# Designing a nanobody against Mini-ribonuclease 3

The target is Mini-ribonuclease 3 from Eubacteriales.

Target sequence: MELFKNINADYKTLNSLALAFIGDTIFDLLTRGMIVAEGNAPVNKMHKKAKSIVNATSQSKMYSAIEDMLSEEELAVLKRGRNAKSHTSAKNQSIVDYRRATGVEALFGYLYLKGEYERIEELFNIGLNEIGEKNEEKTR

Starting nanobody, numbered sequentially along the chain: QVQLVESGGGLVQAEGSLRLSCLVSGDLFTTMALGWYRQAPGKQREFVARISSVGATKYADSVRGRFTISKDNSKKTLYLQMGSLQPEDTAVYYCRLISLKGYWGQGTQVTVSS

Backbone model:
């Protein structure tokens, strides 16, 4: 997933909201790539599935799923993103979920600009796996 | 394709120890998280332990302090060191590579006698 390799952004000095800005796109790309890899389906079903994953509630669950699986460096990025102040708030979502989702997006943006593409995929898979397990427990 | 093969199960006395191994084929071993799950008779499969590519680990509360997950990247082998085993640990233990497809091994039986 090596896109924009000619971008010379300094991932060490970008603020958390700038990291989340690009991380939102990386998370969406991974989500849509996964959906397309499952094969052909009606486009409206593909959009519906993408929306069920690319949202603050799901990304807040992702935060919980991955925080124990991170290095110290990665955890610091995640927490700084969660704690970043923003003028934008989710109108229909909890402030806690919105901030935690921003942390996940900041981490994905950080790792992408750092070139840690396999690490992004690993964390995405951990998160989706744990969310799937919790959903199965609830629907018993 | 990814294949996972567990070994090292068997019969052991309570308070005993056992080491499970899982040989994983393919290149995903070093880049993806790996875990152990177990299923006791008549119960749902449950999480036991997980290790990430950076070495971070997570344990179920029921095994914390008694079990240790580790891996050897050169041998593409995942391990579970089980200590202070109790009859309640009796189950089929499954190795898993944590990916979207959810690759599982066939399982290895662990039986802990009182």
């Amino acid at each position: 997933m090596e896109l924009f390799k000619n971008i010379n952004a300094d991932y060490k000095t970008l603020n958390s909201l700038a990291l989340a800005f690009i991380g939102d796109t990386i998370f969406d790309l991974l989500t849509r790539g996964m959906i397309v890899a499952e094969g052909n389906a009606p486009v409206n079903k593909m959009h519906k599935k993408a929306k069920s994953i690319v949202n603050a509630t799901s990304q807040s669950k992702m935060y919980s799923a991955i925080e124990d699986m991170l290095s110290e460096e990665e955890l610091a990025v995640l927490k700084r993103g969660r704690n970043a102040k923003s003028h934008t708030s989710a109108k229909n979502q909890s402030i806690v979920d919105y901030r935690r989702a921003t942390g996940v997006e900041a981490l994905f943006g950080y790792l992408y600009l750092k070139g840690e593409y396999e690490r992004i995929e690993e964390l995405f898979n951990i998160g989706l796996n744990e969310i799937g397990e919790k959903n199965e427990e609830k629907t018993r | 394709q990814v294949q996972l093969v567990e070994s090292g199960g068997g019969l052991v006395q309570a308070e005993g120890s056992l080491r499970l191994s899982c040989l994983v084929s393919g290149d995903l071993f070093t880049t993806m998280a790996l875990g152990w799950y177990r299923q006791a008779p008549g119960k749902q499969r449950e999480f036991v332990a997980r290790i990430s590519s950076v070495g971070a680990t997570k344990y179920a509360d029921s095994v914390r302090g008694r079990f240790t997950i580790s891996k050897d990247n050169s041998k593409k082998t995942l391990y579970l060191q089980m200590g202070s085993l109790q009859p309640e640990d009796t189950a089929v233990y499954y190795c898993r590579l944590i990916s979207l497809k959810g690759y599982w091994g066939q399982g290895t039986q662990v039986t802990v006698s009182s």

All structures and binding outcomes described here are computed predictions, not laboratory measurements.

## Design 1: S52G

With S52G in CDR2, the nanobody is expected to bind about as well as the starting design, which is kept. The serine rests against target M69 and hydrogen-bonds to its backbone, whereas glycine only grazes target M69 and E122. Binder R50 gains a hydrogen bond to the backbone of target A65, which may offset the loss.

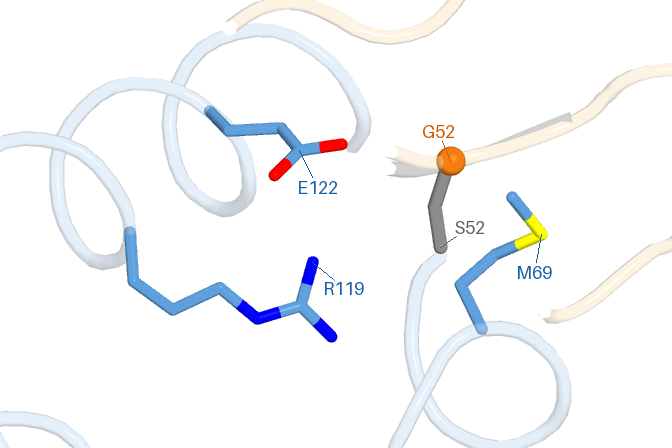
S52G near target M69, R119 and E122, with the old side chain in gray, the new one in orange and target residues in blue. The close-ups each come from a single predicted structure, whose polar contacts are dashed; the text follows the consensus of the predictions, so the two can differ.

## Design 2: R50K/S53N

The CDR2 pair R50K/S53N is expected to give a much weaker binder and is discarded. Originally, binder R50 lies against target M69 and forms a salt bridge with target E130, while binder S53 hydrogen-bonds to target E122 through both backbone and side chain. The mutant cannot be placed reliably on the target. Lysine's shorter reach or asparagine's extra bulk could be responsible, but this design cannot separate them.

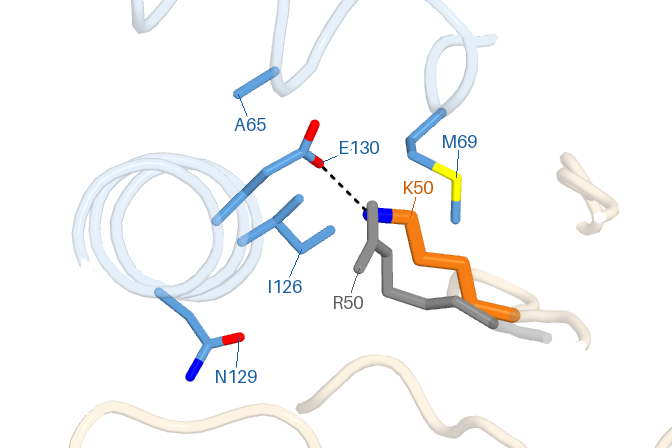
R50K with target A65, M69, I126, N129 and E130.

## Design 3: G102N

G102N, in CDR3, is expected to make a stronger binder, and this becomes the best design so far. Neither glycine nor asparagine holds a steady contact with the target, and binder L100 even loses its packing against target N125. The contacts do not explain the gain.

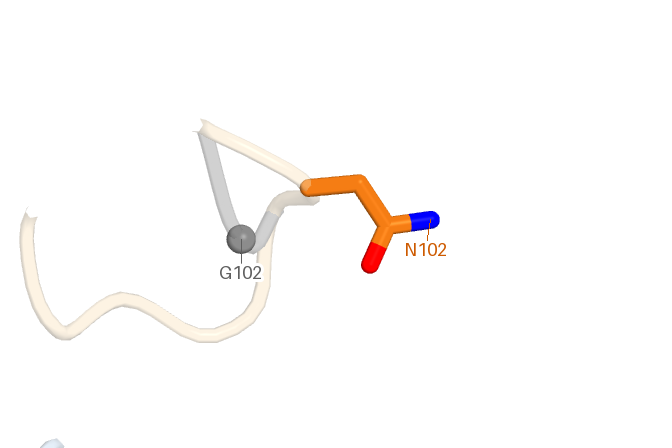
G102N, with no target residue near enough to be drawn.

## Design 4: L100M

Adding L100M in CDR3 leaves predicted binding essentially unchanged, so leucine stays. In the best design so far, the leucine sits against target M34 and L128. Methionine keeps the M34 contact, gives up L128 and makes a backbone hydrogen bond to target N125. Either hydrophobic side chain appears able to cover this patch.

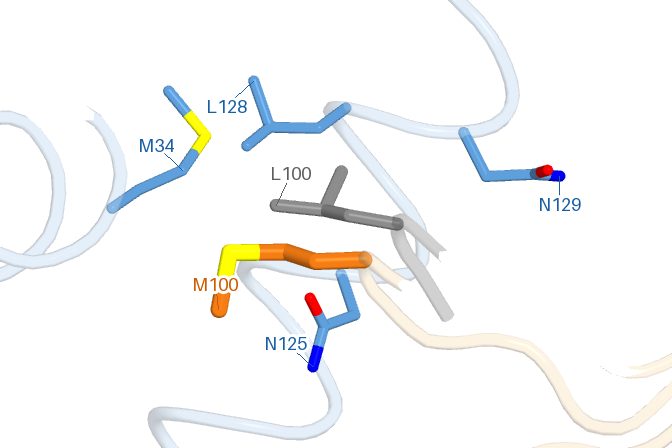
L100M among target M34, N125, L128 and N129.

## Design 5: S52Y

A much weaker binder is expected from S52Y, and it is set aside. The serine fits against target M69 and bonds to its backbone, but with tyrosine no trustworthy binding arrangement emerges. Since glycine is tolerated here, the likely trouble is fitting an aromatic ring, more than losing the hydrogen bond.

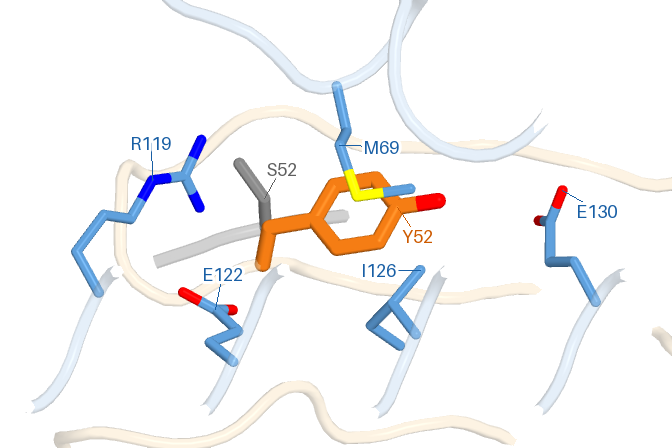
S52Y with target M69, R119, E122, I126 and E130.

## Design 6: A56G

The CDR2 mutation A56G is expected to yield a stronger binder and joins G102N in the best design so far. Alanine's methyl group rests on target M69, while glycine makes only glancing contact with target D68 and M69.

The gains are next door: binder V54 now packs against target L70, and binder T57 forms a backbone-to-backbone hydrogen bond with target D68. Removing the methyl group probably lets CDR2 settle closer to the end of this target helix and the loop that follows it.

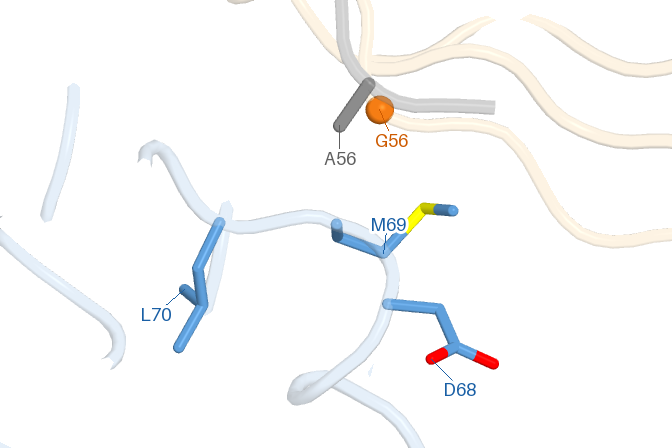
A56G beside target D68, M69 and L70.

## Design 7: T31Y

T31Y in CDR1 is expected to be a weaker binder than the best design so far and is not kept. Threonine and tyrosine both lie against target E118, so the larger ring finds no additional partner. The contacts offer no clear cause for the decline.

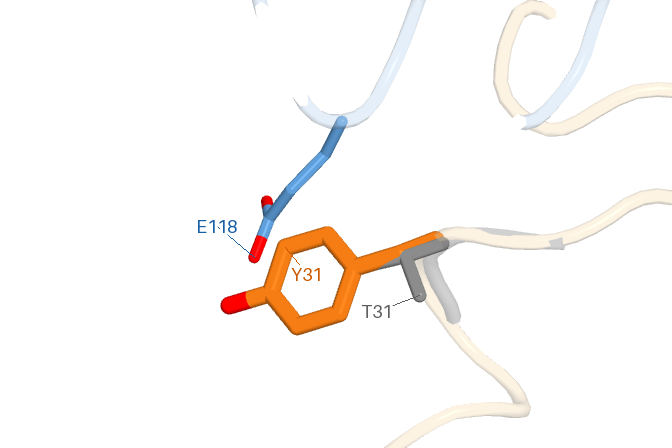
T31Y next to target E118.

## Design 8: V54I/L100M

Together, V54I and L100M are expected to produce a much weaker binder, and neither is carried forward. Isoleucine touches the same target residues as valine: L70, S71 and R119. At binder position 100, methionine keeps target M34, adds F124, and trades packing on N125 for a backbone hydrogen bond to it. Meanwhile, binder T57 loses its backbone bond to target D68.

L100M was neutral in design 4, so one suspects that the larger isoleucine displaces CDR2. However, that comparison predates A56G, and V54I is not tested alone.

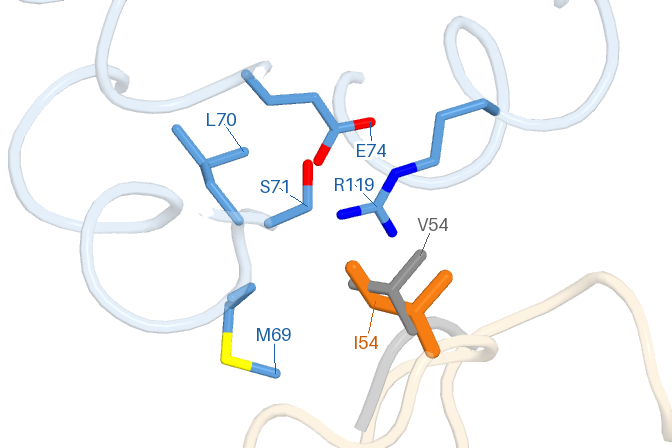
V54I with target M69, L70, S71, E74 and R119.

## Design 9: S52F/R96K

S52F/R96K is expected to be a far weaker binder and is dropped. Before the change, binder S52 nestles against target M69, and binder R96 in CDR3 makes a hydrogen bond to target N129 and a salt bridge with target E133. Afterwards, the position of the nanobody is too uncertain to assign contacts. Phenylalanine may crowd the site, as tyrosine appears to, though a contribution from R96K cannot be excluded.

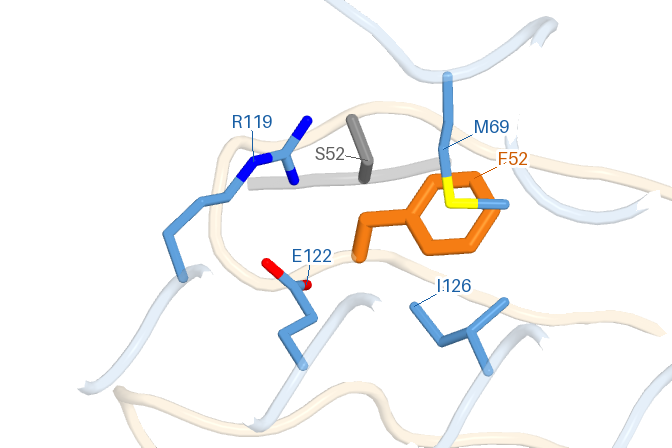
S52F with target M69, R119, E122 and I126.

## Design 10: I98G

I98G in CDR3 is expected to make the nanobody a much weaker binder, so isoleucine is retained. Its side chain spans target N125, I126 and N129 on one face of a helix, whereas glycine just brushes N125. Binder R96 also shifts, packing against target N129 and losing its salt bridge with target E133. Stripping away the isoleucine probably leaves a poorly filled gap against the helix.

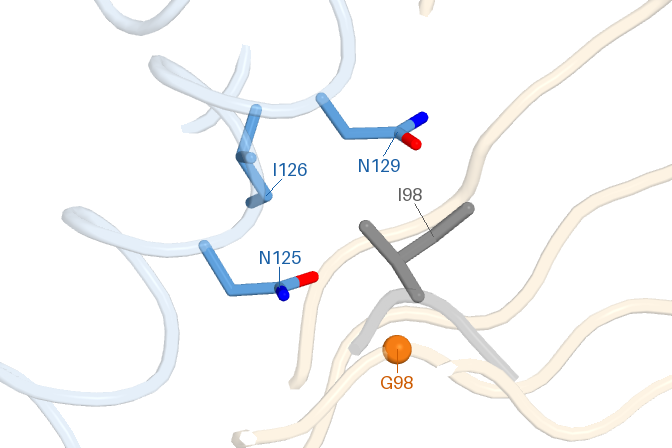
I98G facing target N125, I126 and N129.

## Design 11: A33T

A weaker binder is expected with A33T in CDR1, and alanine stays. Both residues make a backbone hydrogen bond to target E122 and pack against target I126. Threonine adds a side-chain hydrogen bond to E122, but binder R50 loses its own contact with I126. The branched side chain may disturb a snug fit by more than the extra bond repays.

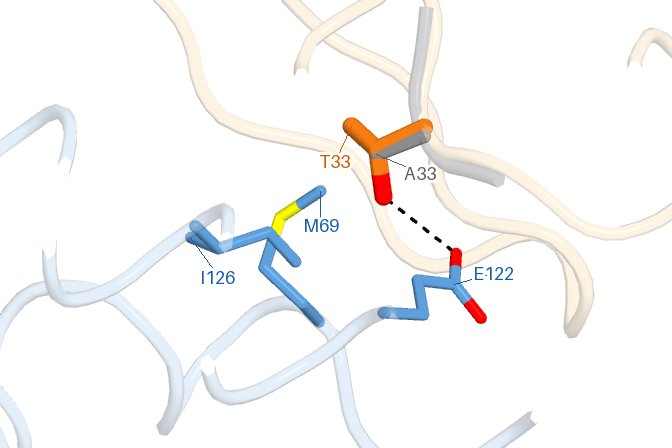
A33T with target M69, E122 and I126.

## Design 12: R96L

R96L is expected to be neither a stronger nor a weaker binder, and the best design so far stands. Arginine's hydrogen bond to target N129 and salt bridge with target E133 both disappear, and leucine finds no lasting partner. Binder N102 now hydrogen-bonds to N129, which may compensate. The salt bridge looks dispensable, supporting lost packing as the main problem in design 10.

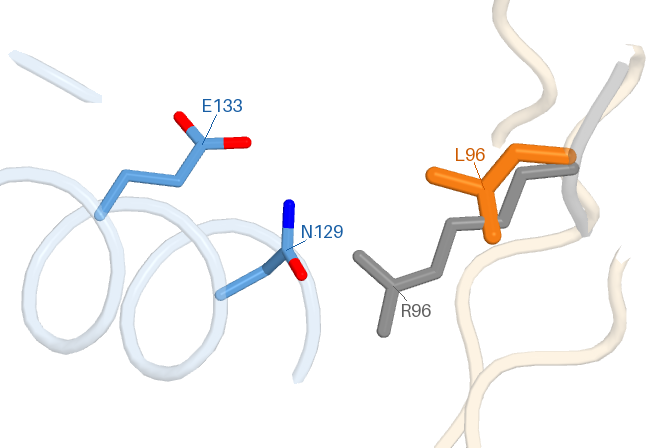
R96L near target N129 and E133.

## Design 13: S53L

With S53L, the nanobody is expected to be a much weaker binder, and the mutation is rejected. Serine engages target E122 through both its backbone and its hydroxyl, while the leucine variant has no dependable placement on the target. Leucine cannot replace the hydroxyl's bond and brings nonpolar bulk up to a charged carboxylate. Asparagine, in design 2, is also larger than serine, so limited room could matter in both cases.

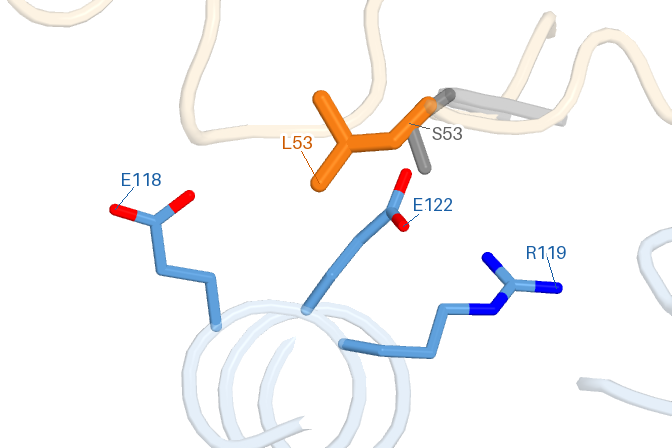
S53L with target E118, R119 and E122.

## Design 14: R96T

Predicted binding is about the same with R96T, which is not adopted. Like leucine, threonine gives up arginine's bonds to target N129 and E133 and makes no stable contact of its own. Binder N102 again takes up a hydrogen bond to N129, while binder T31 slips off target E118. Position 96 seems to tolerate quite different side chains, at least with N102 present.

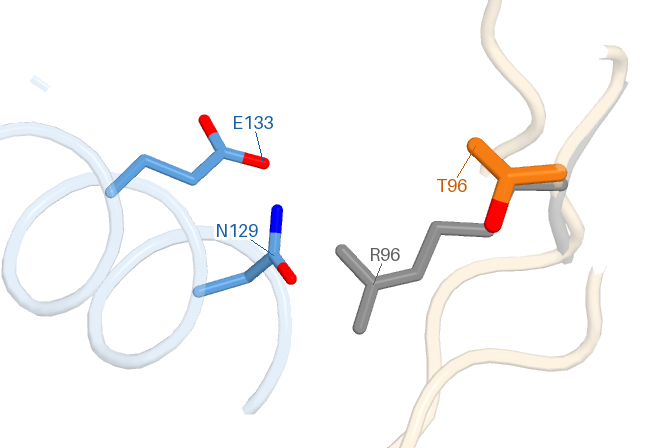
R96T near target N129 and E133.

## Design 15: M32R/R96Q

M32R/R96Q is expected to be a stronger binder, and both mutations enter the best design so far. In CDR1, methionine simply packs against target E122, whereas arginine forms salt bridges with target E118 and E121. In CDR3, glutamine keeps the hydrogen bond to target N129 but not the salt bridge with target E133. Binder N102 also bonds to N129, and binder R50 loses contact with target I126.

A positive charge suits this glutamate-rich stretch of helix, making R32 a plausible source of the gain. Neither mutation is tested alone, however, so the credit belongs to the pair.

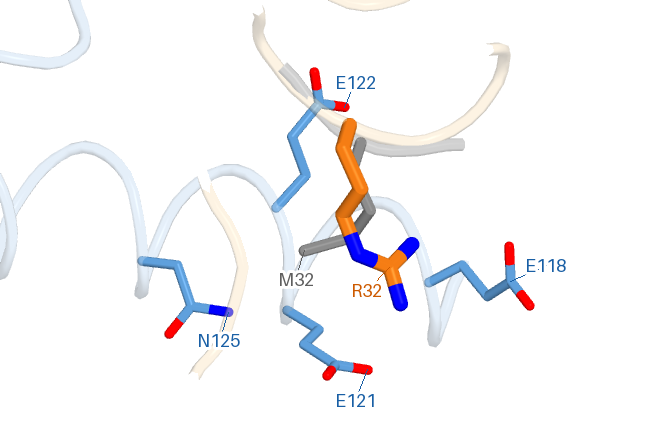
M32R with target E118, E121, E122 and N125.

## Design 16: S52L

S52L is expected to give a far weaker binder and is left out. Serine's close contact and backbone-directed hydrogen bond with target M69 give way to a complex that cannot be modelled with confidence. Leucine has no ring, so the difficulty at this position appears to be bulk in general.

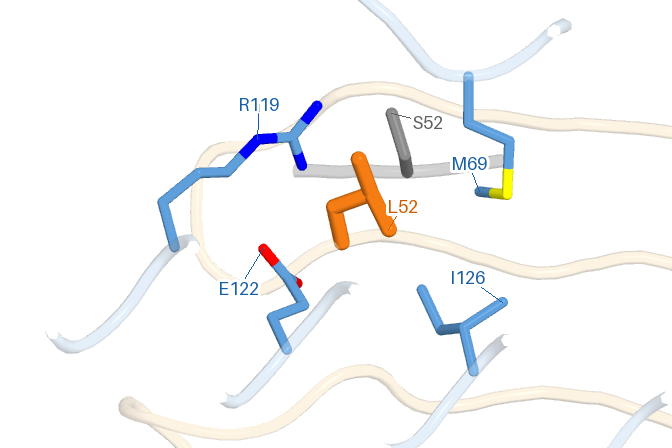
S52L with target M69, R119, E122 and I126.

## Design 17: T30R

T30R in CDR1 makes no appreciable difference to expected binding, and threonine is kept. Neither side chain stays in contact with the target. Extra positive charge apparently does little when it has no acidic partner within reach.

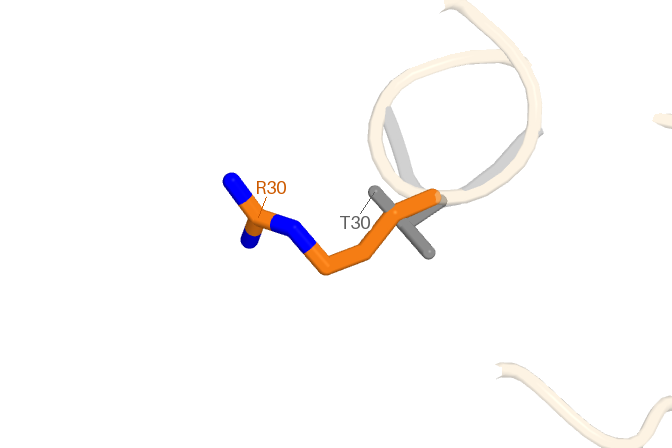
T30R, with no target residue close enough to be shown.

## The final design

The best design overall is design 15, which carries M32R/A56G/R96Q/G102N. It is expected to be a much stronger binder than the starting nanobody, and its interface is predicted with confidence.

Final sequence: QVQLVESGGGLVQAEGSLRLSCLVSGDLFTTRALGWYRQAPGKQREFVARISSVGGTKYADSVRGRFTISKDNSKKTLYLQMGSLQPEDTAVYYCQLISLKNYWGQGTQVTVSS

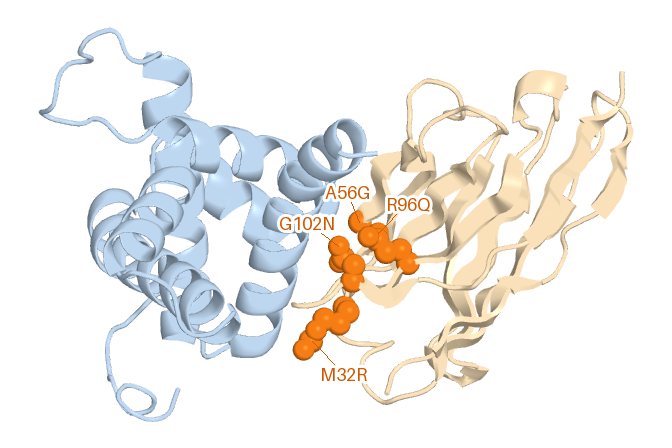
The whole final complex, with the target in pale blue, the binder in pale orange and the side chains that differ from the start as orange spheres.

## What this target wants from a binder

Along the target helix from E118 to E130, the predictions favor polar partners at the acidic end and hydrophobic cover further along. Binder R32, introduced together with Q96, pairs with target E118 and E121, while binder A33 and S53 hydrogen-bond to target E122. Binder I98 supplies bulk against target N125 and N129, and binder Q96 and N102 hydrogen-bond to N129. Binder Y37 also bonds to N129 and binder K58 pairs with target E130, though neither position was varied. Leucine at binder position 100 covers target M34, and methionine alone does about as well.

Around target D68 to S71, the predictions favor a compact CDR2. That means serine or glycine at binder position 52, valine at 54 and glycine at 56, with the backbone of binder T57 reaching target D68 and binder R50 lying against target M69.

The changes predicted to weaken binding are bulky residues at binder position 52, leucine at 53, threonine at 33, tyrosine at 31 and glycine at 98, along with the pairs R50K/S53N and V54I/L100M. A salt bridge to target E133 appears optional, and a positive charge at binder position 30 brings no predicted benefit.